Side-chain swaps in a minibinder against pantothenate synthetase

Our target is pantothenate synthetase from Corynebacterium glutamicum, the enzyme that joins pantoate to beta-alanine. The site is a pocket with a hydrophobic lining, bordered by several arginines and a stretch rich in acidic and aromatic residues.

Here is the target: MQVATTKKALIDALLHHKSVGLVPTMGALHSGHASLVKAARAENDTVVASIFVNPLQFEALGDCDDYRNYPRQLDADLALLEEAGVDIVFAPDVEEMYPGGLPLVWARTGSIGTKLEGASRPGHFDGVATVVAKLFNLVRPDRAYFGQKDAQQVAVIRRLVADLDIPVEIRPVPIIRSADGLAESSRNQRLSADQRAQALVLPQVLSGLQRRKAAGEALDIQGARDTLASADGVRLDHLEIVDPATLEPLEIDGLLTQPALVVAAIFVGPVRLIDNIEL

And here is the starting design, a helical minibinder of 91 residues: GEEEYMRFVKEIAKKANKDFMKLVGERGEEMLGEDGNLFTDKNKEILYQYALKHVREHPELADLSEDQVKKLAQEVVDRIANVFDEVMESF

Predicted structure:
Amino acid sequence: MQVATTKKALIDALLHHKSVGLVPTMGALHSGHASLVKAARAENDTVVASIFVNPLQFEALGDCDDYRNYPRQLDADLALLEEAGVDIVFAPDVEEMYPGGLPLVWARTGSIGTKLEGASRPGHFDGVATVVAKLFNLVRPDRAYFGQKDAQQVAVIRRLVADLDIPVEIRPVPIIRSADGLAESSRNQRLSADQRAQALVLPQVLSGLQRRKAAGEALDIQGARDTLASADGVRLDHLEIVDPATLEPLEIDGLLTQPALVVAAIFVGPVRLIDNIEL
Amino acid sequence: GEEEYMRFVKEIAKKANKDFMKLVGERGEEMLGEDGNLFTDKNKEILYQYALKHVREHPELADLSEDQVKKLAQEVVDRIANVFDEVMESF
């Protein structure tokens, strides 16, 4: 496995590459990232992973913008990536990626980046789009892999490549779930045992919508919202049914006859959880 | 109301986050728990003490009860932890 900490080293490592799969990360890797690498390994001759804490995703927040000393776990991350079969790791520092500070030119996501999760984190998805465009220009992958758990991010990246004619295939990797159905997340570690039990209402409601669709029944989106809003220990942030490509709200007055994405966010005590399903 | 309350949460979060990240820079990887989690119970307690300090020093918050001070400091901790986990988990 080669480790490149500069753009020049990355370009040199890729001089004789064949098909390339890219797995962008911010480090602190876990089994979810291993699943992304596994998907990339199955489809590409060369697998590249990046490890880079993107300052643009923090700088827009204003109140949680001091991120510079967030600990890197580089040795552990490299060990996981080597075991998973990654060929090249791009692990630049901030000055390598953004010489002289913040870039003057950004990719802007418009309305698709300001709704849902983006409403809570203004500028976040512009930061995502900008770093991903940069990585795509540096690596020039045939395919790039992202977890479906962040469905809005996947939608933003799909629009980035479509709207700018970027020749990269976007591969969403399915959500990994525990045996109880809860989507795997580092945030789950902050749940007490009682809070984890309360959190199960989220995947259960989404699974119920999927069963209704499979049975040819009306989805009852408002009933799903009502269930989350009334659940003990849970506060509903949002549950929406949207067009998967645009994230525009869908009005469903009967049976579902088009592709749809249901996205949801809840609080369980102090912990905010997200989940989604494709219908 | 709720908008003014959230303004104070964000103001205190900026200060507490800065203090906390300075400490993280001084100690490095030893701040991480066994799972690589930065926001362990120990570290959340440290961050809570930074948040308490900034709440108590804030001139517009001088009239808060001790229960209100503690509640506000805890919400600052929760906000910082949520924001960092959500951004770090985006990839």

The binder's third helix runs into the pocket, while its first helix and the following loop lie along the target from Gly62 to Gln73. Each mutant is built on the running best and compared with it. Swaps are always in the binder, and the partners they touch are always the target's. Every structure and outcome here is computed, not measured in a lab.

We begin with Ala13Leu, Phe84Met and Glu86Asp. Ala13 grazes the target's Asp63, Phe84 rests against Phe58, Tyr67 and Tyr70, and Glu86 forms salt bridges with Arg121, Arg187 and Arg272. The prediction is a worse binder. The pose shifts, Met84 loses Phe58, and Asp86 loses Arg272. The missing ring and the shorter acid could each contribute.

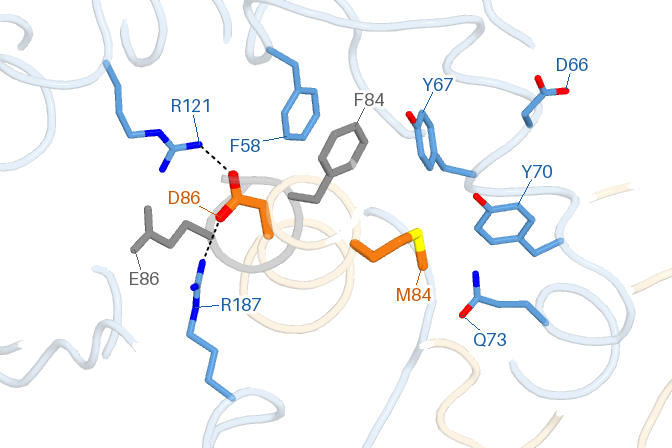
Glu86Asp and Phe84Met near the target's Phe58, Tyr70, Arg121 and Arg187, with old side chains gray, new ones orange and target residues blue. In every panel, a dashed line is a polar contact in that particular model; a bond that most other predictions lack is treated as absent in the text.

Next come Gly36Leu, Asn82Tyr and Glu89Asn. Gly36 brushes the target's Gln73, and Asn82 hydrogen-bonds to Arg190 and the Pro270 backbone. Glu89 pairs with Lys149 and Arg187 and bonds to Ser185 and Ser186. Predicted binding is severely impaired. No reliable pose emerges, so we can only suspect that removing a charge from such complementary surroundings is part of the cost.

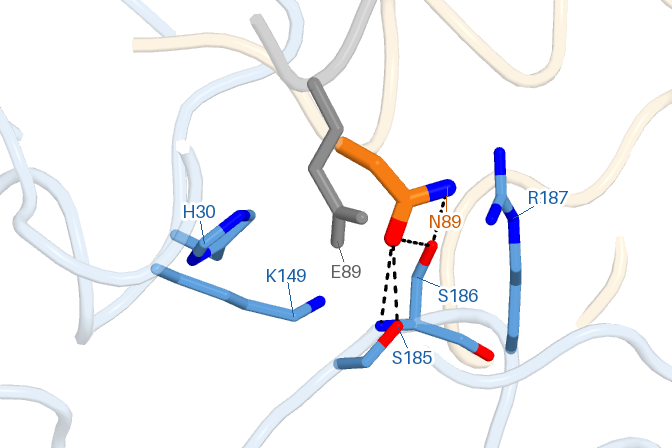
Glu89Asn beside the target's Lys149, Ser185, Ser186 and Arg187.

Now take Val24Gln, Leu32Tyr and Phe84Gly. Val24 and Leu32 lean on the target's Pro71, Leu32 also meets Gln73, and Phe84 sits among the aromatic rings. Against the running best, the computed outcome is a large loss. The binder cannot be placed with confidence. Glycine removes the ring and tends to destabilize helices, making it one plausible cause.

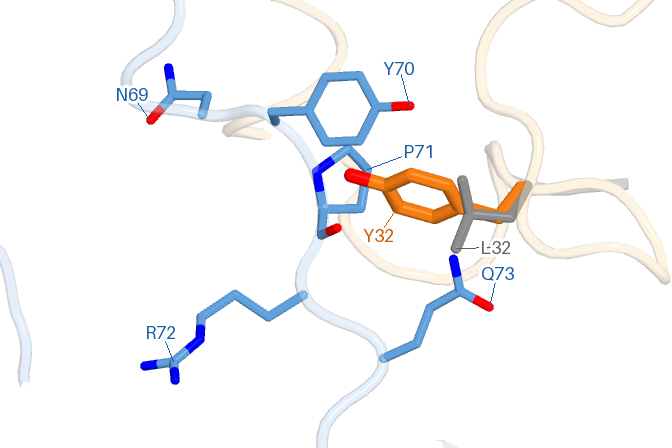
Leu32Tyr, laid onto the earlier design's pose, near the target's Pro71, Arg72 and Gln73.

Another mutant combines Gly36Tyr, Val87Trp and Met88Phe. Gly36 lies by the target's Gln73, Val87 touches Phe58, and Met88 nestles among Met26, Val53, Phe58 and Tyr70. This binder is expected to bind less avidly. Tyr36 reaches Ala28 and Arg72, and Trp87 spreads onto Met26, Val53 and both tyrosines, while Phe88 loses Phe58. The added contacts do not explain the drop, though the neighboring rings may compete for room.

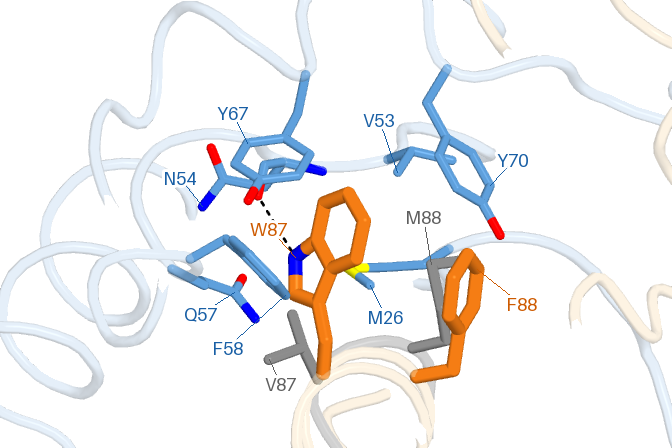
Val87Trp and Met88Phe among the target's Met26, Val53, Phe58, Tyr67 and Tyr70.

Consider Lys14Asn, Glu29Leu and Ala81Tyr. Lys14 bonds to the target's backbone at Gly62 and Asp63 and pairs with Asp65. Glu29 only skims Pro71 through Gln73, and Ala81 skims Arg190. The model suggests a much worse binder, with no dependable pose. Losing a long, positive side chain beside an acidic stretch may matter, but the swaps cannot be separated.

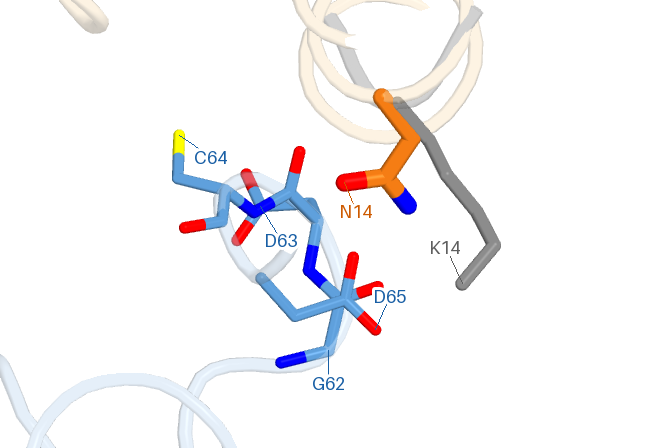
Lys14Asn, laid onto the earlier design's pose, beside the target's Gly62, Asp63 and Asp65.

Then we have Asn17Lys and Leu38Ser. Asn17 hydrogen-bonds to the backbone of the target's Asp66, and Leu38 covers Tyr70 and Pro71. Modelled binding is greatly impaired, and the binder's placement is uncertain. Lysine may be too long for that backbone bond, and serine offers the rings little hydrophobic surface.

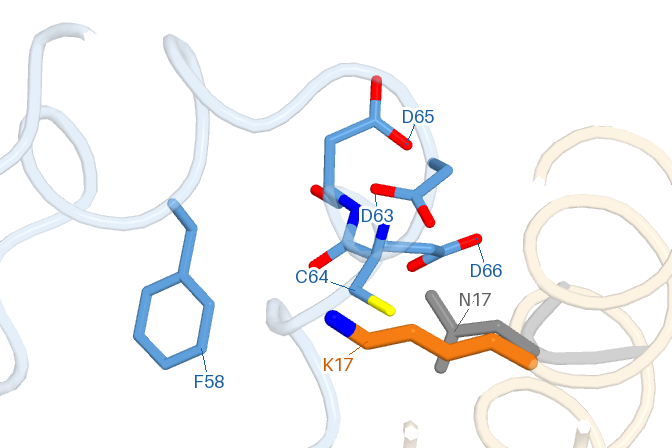
Asn17Lys, laid onto the earlier design's pose, near the target's Asp63, Asp65 and Asp66.

We turn to Leu32Glu, Glu86Asp and Ser90Arg. Leu32 touches the target's Pro71 and Gln73, Glu86 engages the arginines, and Ser90 bonds to Gln57 and, through its backbone, Gln153. The predicted result is a heavy loss. In a shifted pose, Glu32 pairs with Arg72, and Arg90 with Glu117 and Asp150. But Arg90 also approaches the positive Arg121, and Asp86 again misses Arg272, so the new salt bridges apparently fail to repay what is disturbed.

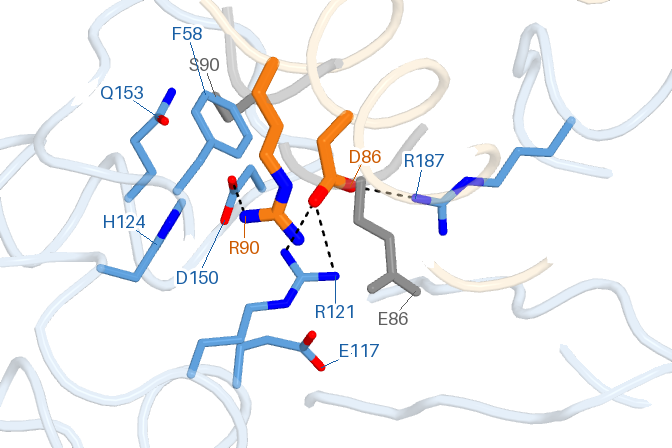
Ser90Arg and Glu86Asp among the target's Glu117, Arg121, Asp150 and Arg187.

Now consider Lys10His and Leu38Val. Lys10 lies against the target's Asp63, and Leu38 against Tyr70 and Pro71. This binder is predicted to bind far more avidly, and it becomes the running best, carrying both swaps forward. His10 has no lasting partner, and Val38 keeps only Tyr70. Meanwhile the binder's Lys14 leaves Asp63 and Asp65 to settle on Leu61 and Gly62, and its Asn17 bonds to the Leu61 backbone. The benefit may come from this rearrangement along the first helix, though neither swap can claim it alone.

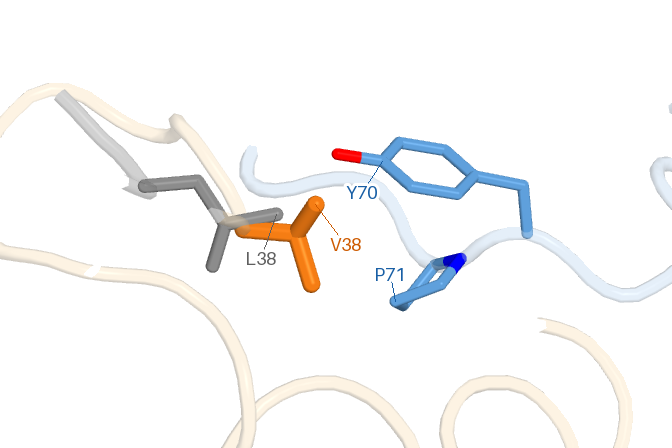
Leu38Val beside the target's Tyr70 and Pro71.

On that background come Asn17Val, Gly25Asn and Asn82Lys. Asn17 now bonds to the target's Tyr67 and Leu61 backbone, Gly25 grazes Asn69, and Asn82 bonds to the backbone at Pro270 and Arg272. By prediction, this is a far worse binder, and no trustworthy pose appears. Valine cannot make the amide's hydrogen bonds, and lysine brings positive charge toward Arg272, either of which could hurt.

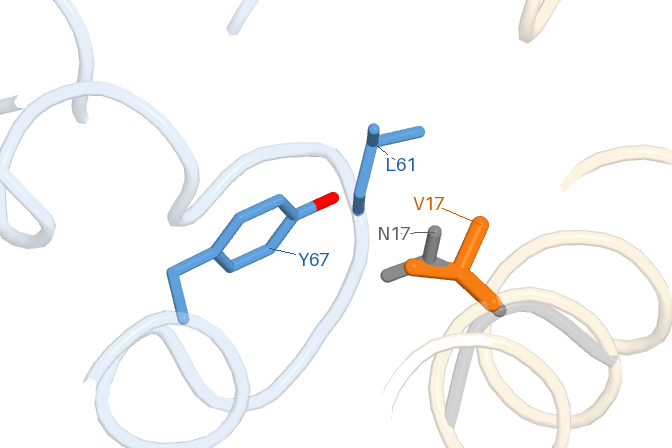
Asn17Val, laid onto the earlier design's pose, with the target's Leu61 and Tyr67.

Next are Leu32Phe, Asn82Met and Glu86Trp. Leu32 rests on the target's Pro71 and Gln73, Asn82 holds its backbone bonds, and Glu86 bridges Arg121, Arg187 and Arg272, although it lies near Glu117. Computed binding is sharply impaired. There is no settled pose to inspect, but hydrophobic side chains at 82 and 86 would presumably leave those polar partners unsatisfied.

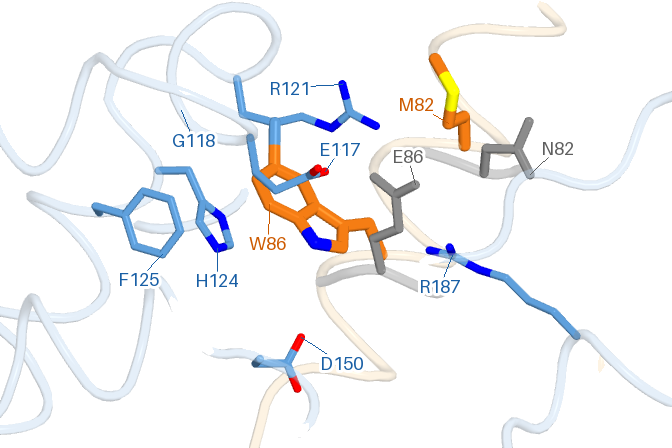
Glu86Trp and Asn82Met with the target's Glu117, Arg121, His124 and Arg187.

Take Phe39Tyr with Asp85Thr. Phe39 has no consistent contact, while Asp85 touches the target's Arg187 and pairs with Arg190. Relative to the running best, the modelled outcome is a loss. Tyr39 gains a hydrogen bond to Tyr67, and Thr85 stays against Arg187 but gives up the salt bridge. That charge pair may be worth more than the new bond.

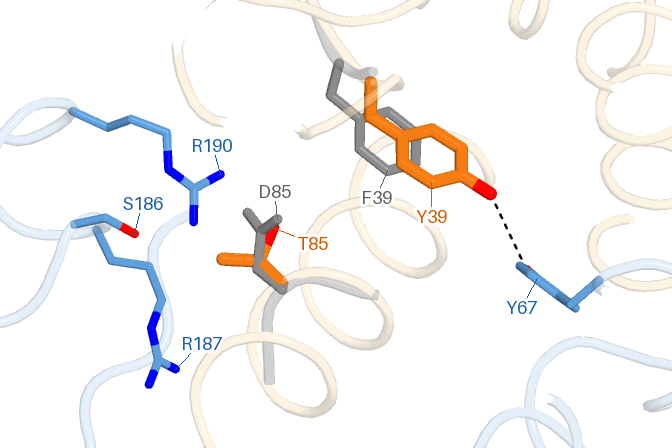
Asp85Thr and Phe39Tyr with the target's Tyr67, Arg187 and Arg190.

Now we have Met88Ile and Glu89Arg. Met88 contacts the target's Met26 and Val53, and Glu89 engages Lys149, Ser185, Ser186 and Arg187. The prediction has this binder holding on less avidly. Ile88 scarcely reaches its neighbors, and Arg89 keeps a bond to Ser186 but sets its positive charge beside Arg187. Shorter reach and repulsion are both reasonable explanations.

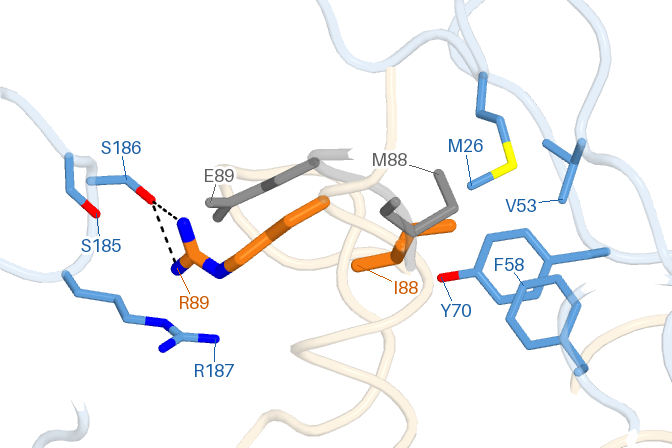
Glu89Arg and Met88Ile near the target's Met26, Val53, Ser186 and Arg187.

Another mutant carries Val38Leu, Phe84His and Val87Thr. Val38 touches the target's Tyr70, Phe84 meets Phe58, Tyr67 and Tyr70, and Val87 lies against Met26, Gln57, Phe58 and His124. The model points to a better binder, and all three swaps enter the running best. Leu38, the starting residue again, still touches Tyr70. His84 keeps a ring against Phe58 and Tyr70 while hydrogen-bonding to both tyrosines, and Thr87 retains most of valine's packing and bonds to Arg121. Adding polar groups while roughly preserving shape probably suits this partly polar surface, though the credit belongs to the set.

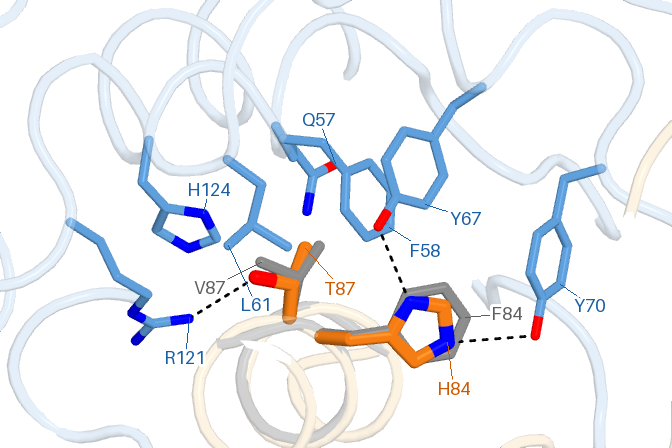
Val87Thr and Phe84His among the target's Phe58, Tyr67, Tyr70 and Arg121.

From there we look at Asp78His, Met88Gln and Ser90Lys. Asp78 touches the target's Pro270, Met88 fits among Met26, Val53, Phe58 and Tyr70, and Ser90 bonds to Gln153. Binding is predicted to be badly impaired. His78 keeps Pro270, but Gln88 retains only Met26, and Lys90 pairs with Asp150 while sitting close to Arg121. Lost hydrophobic packing and a long cation in a mixed-charge spot are the likely costs.

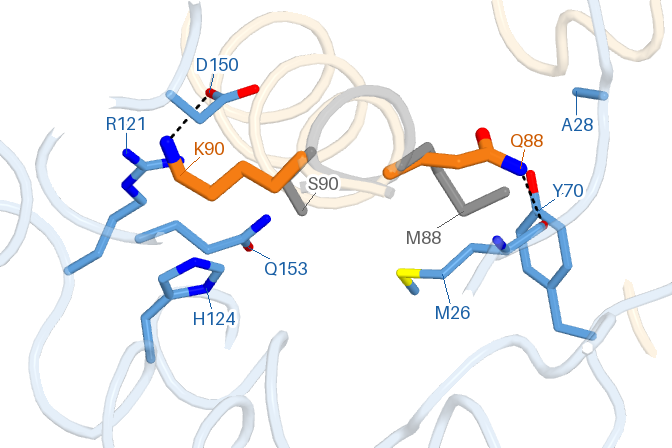
Ser90Lys and Met88Gln with the target's Met26, Arg121, Asp150 and Gln153.

Consider Glu29Gln and Phe91Ile. Glu29 touches the target's Gln73. Phe91 sits in the pocket among Thr25, Met26, Gln57, Val128, Val131, Val132, Phe146 and Gln153, its backbone bonded to His33. The computed outcome is a wash, so the running best stays. Gln29 bonds to the Arg72 backbone, while Ile91 touches Pro24 and Val132 and makes a backbone bond to Gln153. Either the pocket accepts a smaller hydrophobe, or the swaps offset each other.

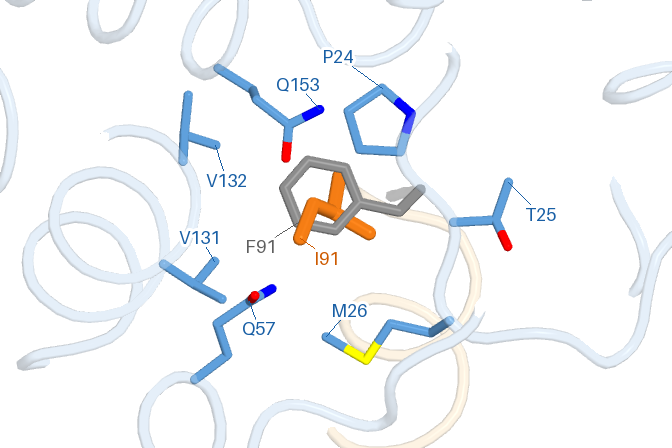
Phe91Ile among the target's Pro24, Met26, Val132 and Gln153.

Then come Asn17Tyr and Val83Gln. Asn17 touches the target's Leu61 and bonds to Tyr67, and Val83 lies against Leu61 and Arg121. This binder is expected to grip less avidly. Tyr17 keeps both partners, and Gln83 trades Arg121 for a bond to the Ser120 backbone. The binder's Lys14 and Lys18 lose packing contacts, so the larger side chains may be nudging the first helix away.

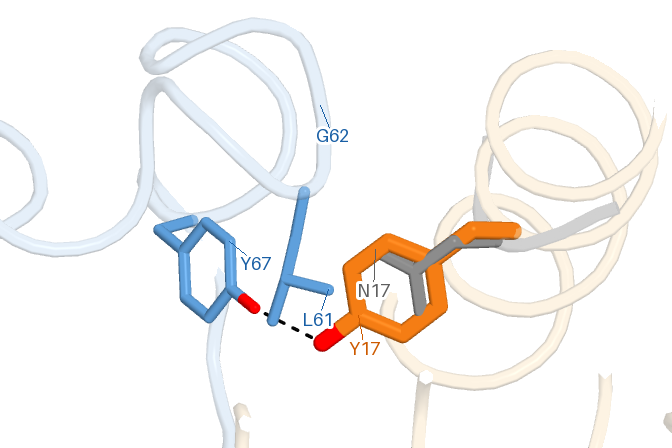
Asn17Tyr beside the target's Leu61, Gly62 and Tyr67.

Now take Asp35Asn, Asp78Asn and Phe91Ile. Asp35 brushes the target's Ala28, Gln73 and Gln189, Asp78 touches Pro270, and Phe91 occupies the pocket. The prediction is a roughly neutral change, and the swaps are not kept. Asn35 stays peripheral, Asn78 keeps Pro270, and Ile91 meets Pro24, Val128 and Gln153. Seeing isoleucine tolerated in different company suggests that the pocket does not require a ring.

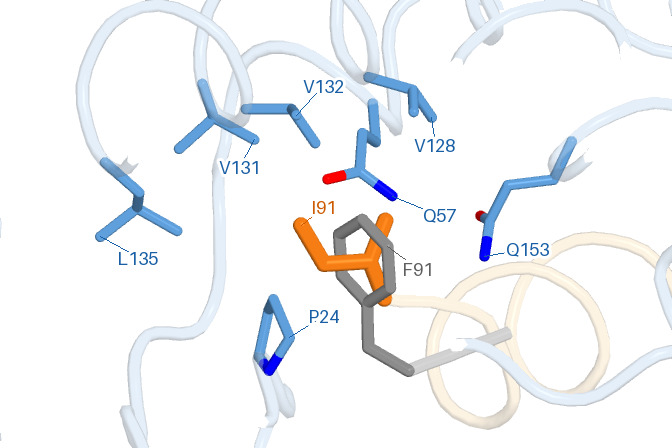
Phe91Ile among the target's Pro24, Val128, Val132 and Gln153.

The best design overall therefore differs from the start by Lys10His, Phe84His and Val87Thr. Its modelled interface is confident, and it is predicted to bind far better than the start.

Here is its sequence: GEEEYMRFVHEIAKKANKDFMKLVGERGEEMLGEDGNLFTDKNKEILYQYALKHVREHPELADLSEDQVKKLAQEVVDRIANVHDETMESF

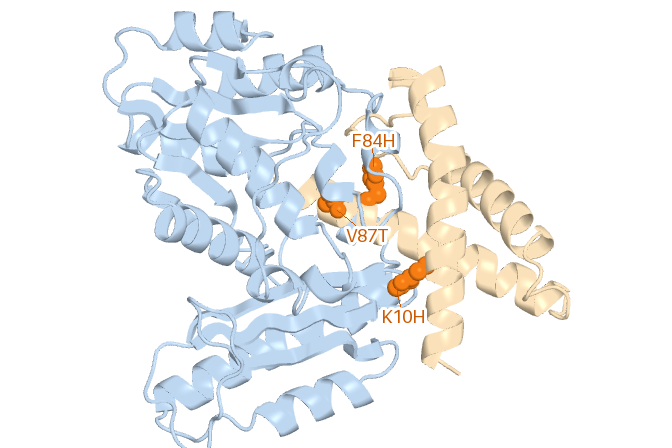
The whole final complex, with the target pale blue, the binder pale orange and the side chains that differ from the start as orange spheres.

So what does this target want? Because the swaps come in groups, our reading of each position is an inference. The predictions favor a third helix with acids at 85, 86 and 89 facing the target's arginines and Lys149, with glutamate's reach at 86. They favor flexible, hydrophobic methionine at 88, small serine at 90, and a hydrophobe at 91, either phenylalanine or isoleucine. Nearby they favor side chains that both fit and hydrogen-bond: the binder's Asn82, His84 and Thr87.

Along the target's Leu61 to Gln73 stretch, the favored binder has Lys14, a compact amide at 17, and aliphatic side chains at 24, 32 and 38, while position 10 needs no direct contact. The predictions argue against positive charge at 89 or 90, losing the ring at 84, crowding 87 and 88 with aromatics, and giving up established polar partners for extra contacts elsewhere.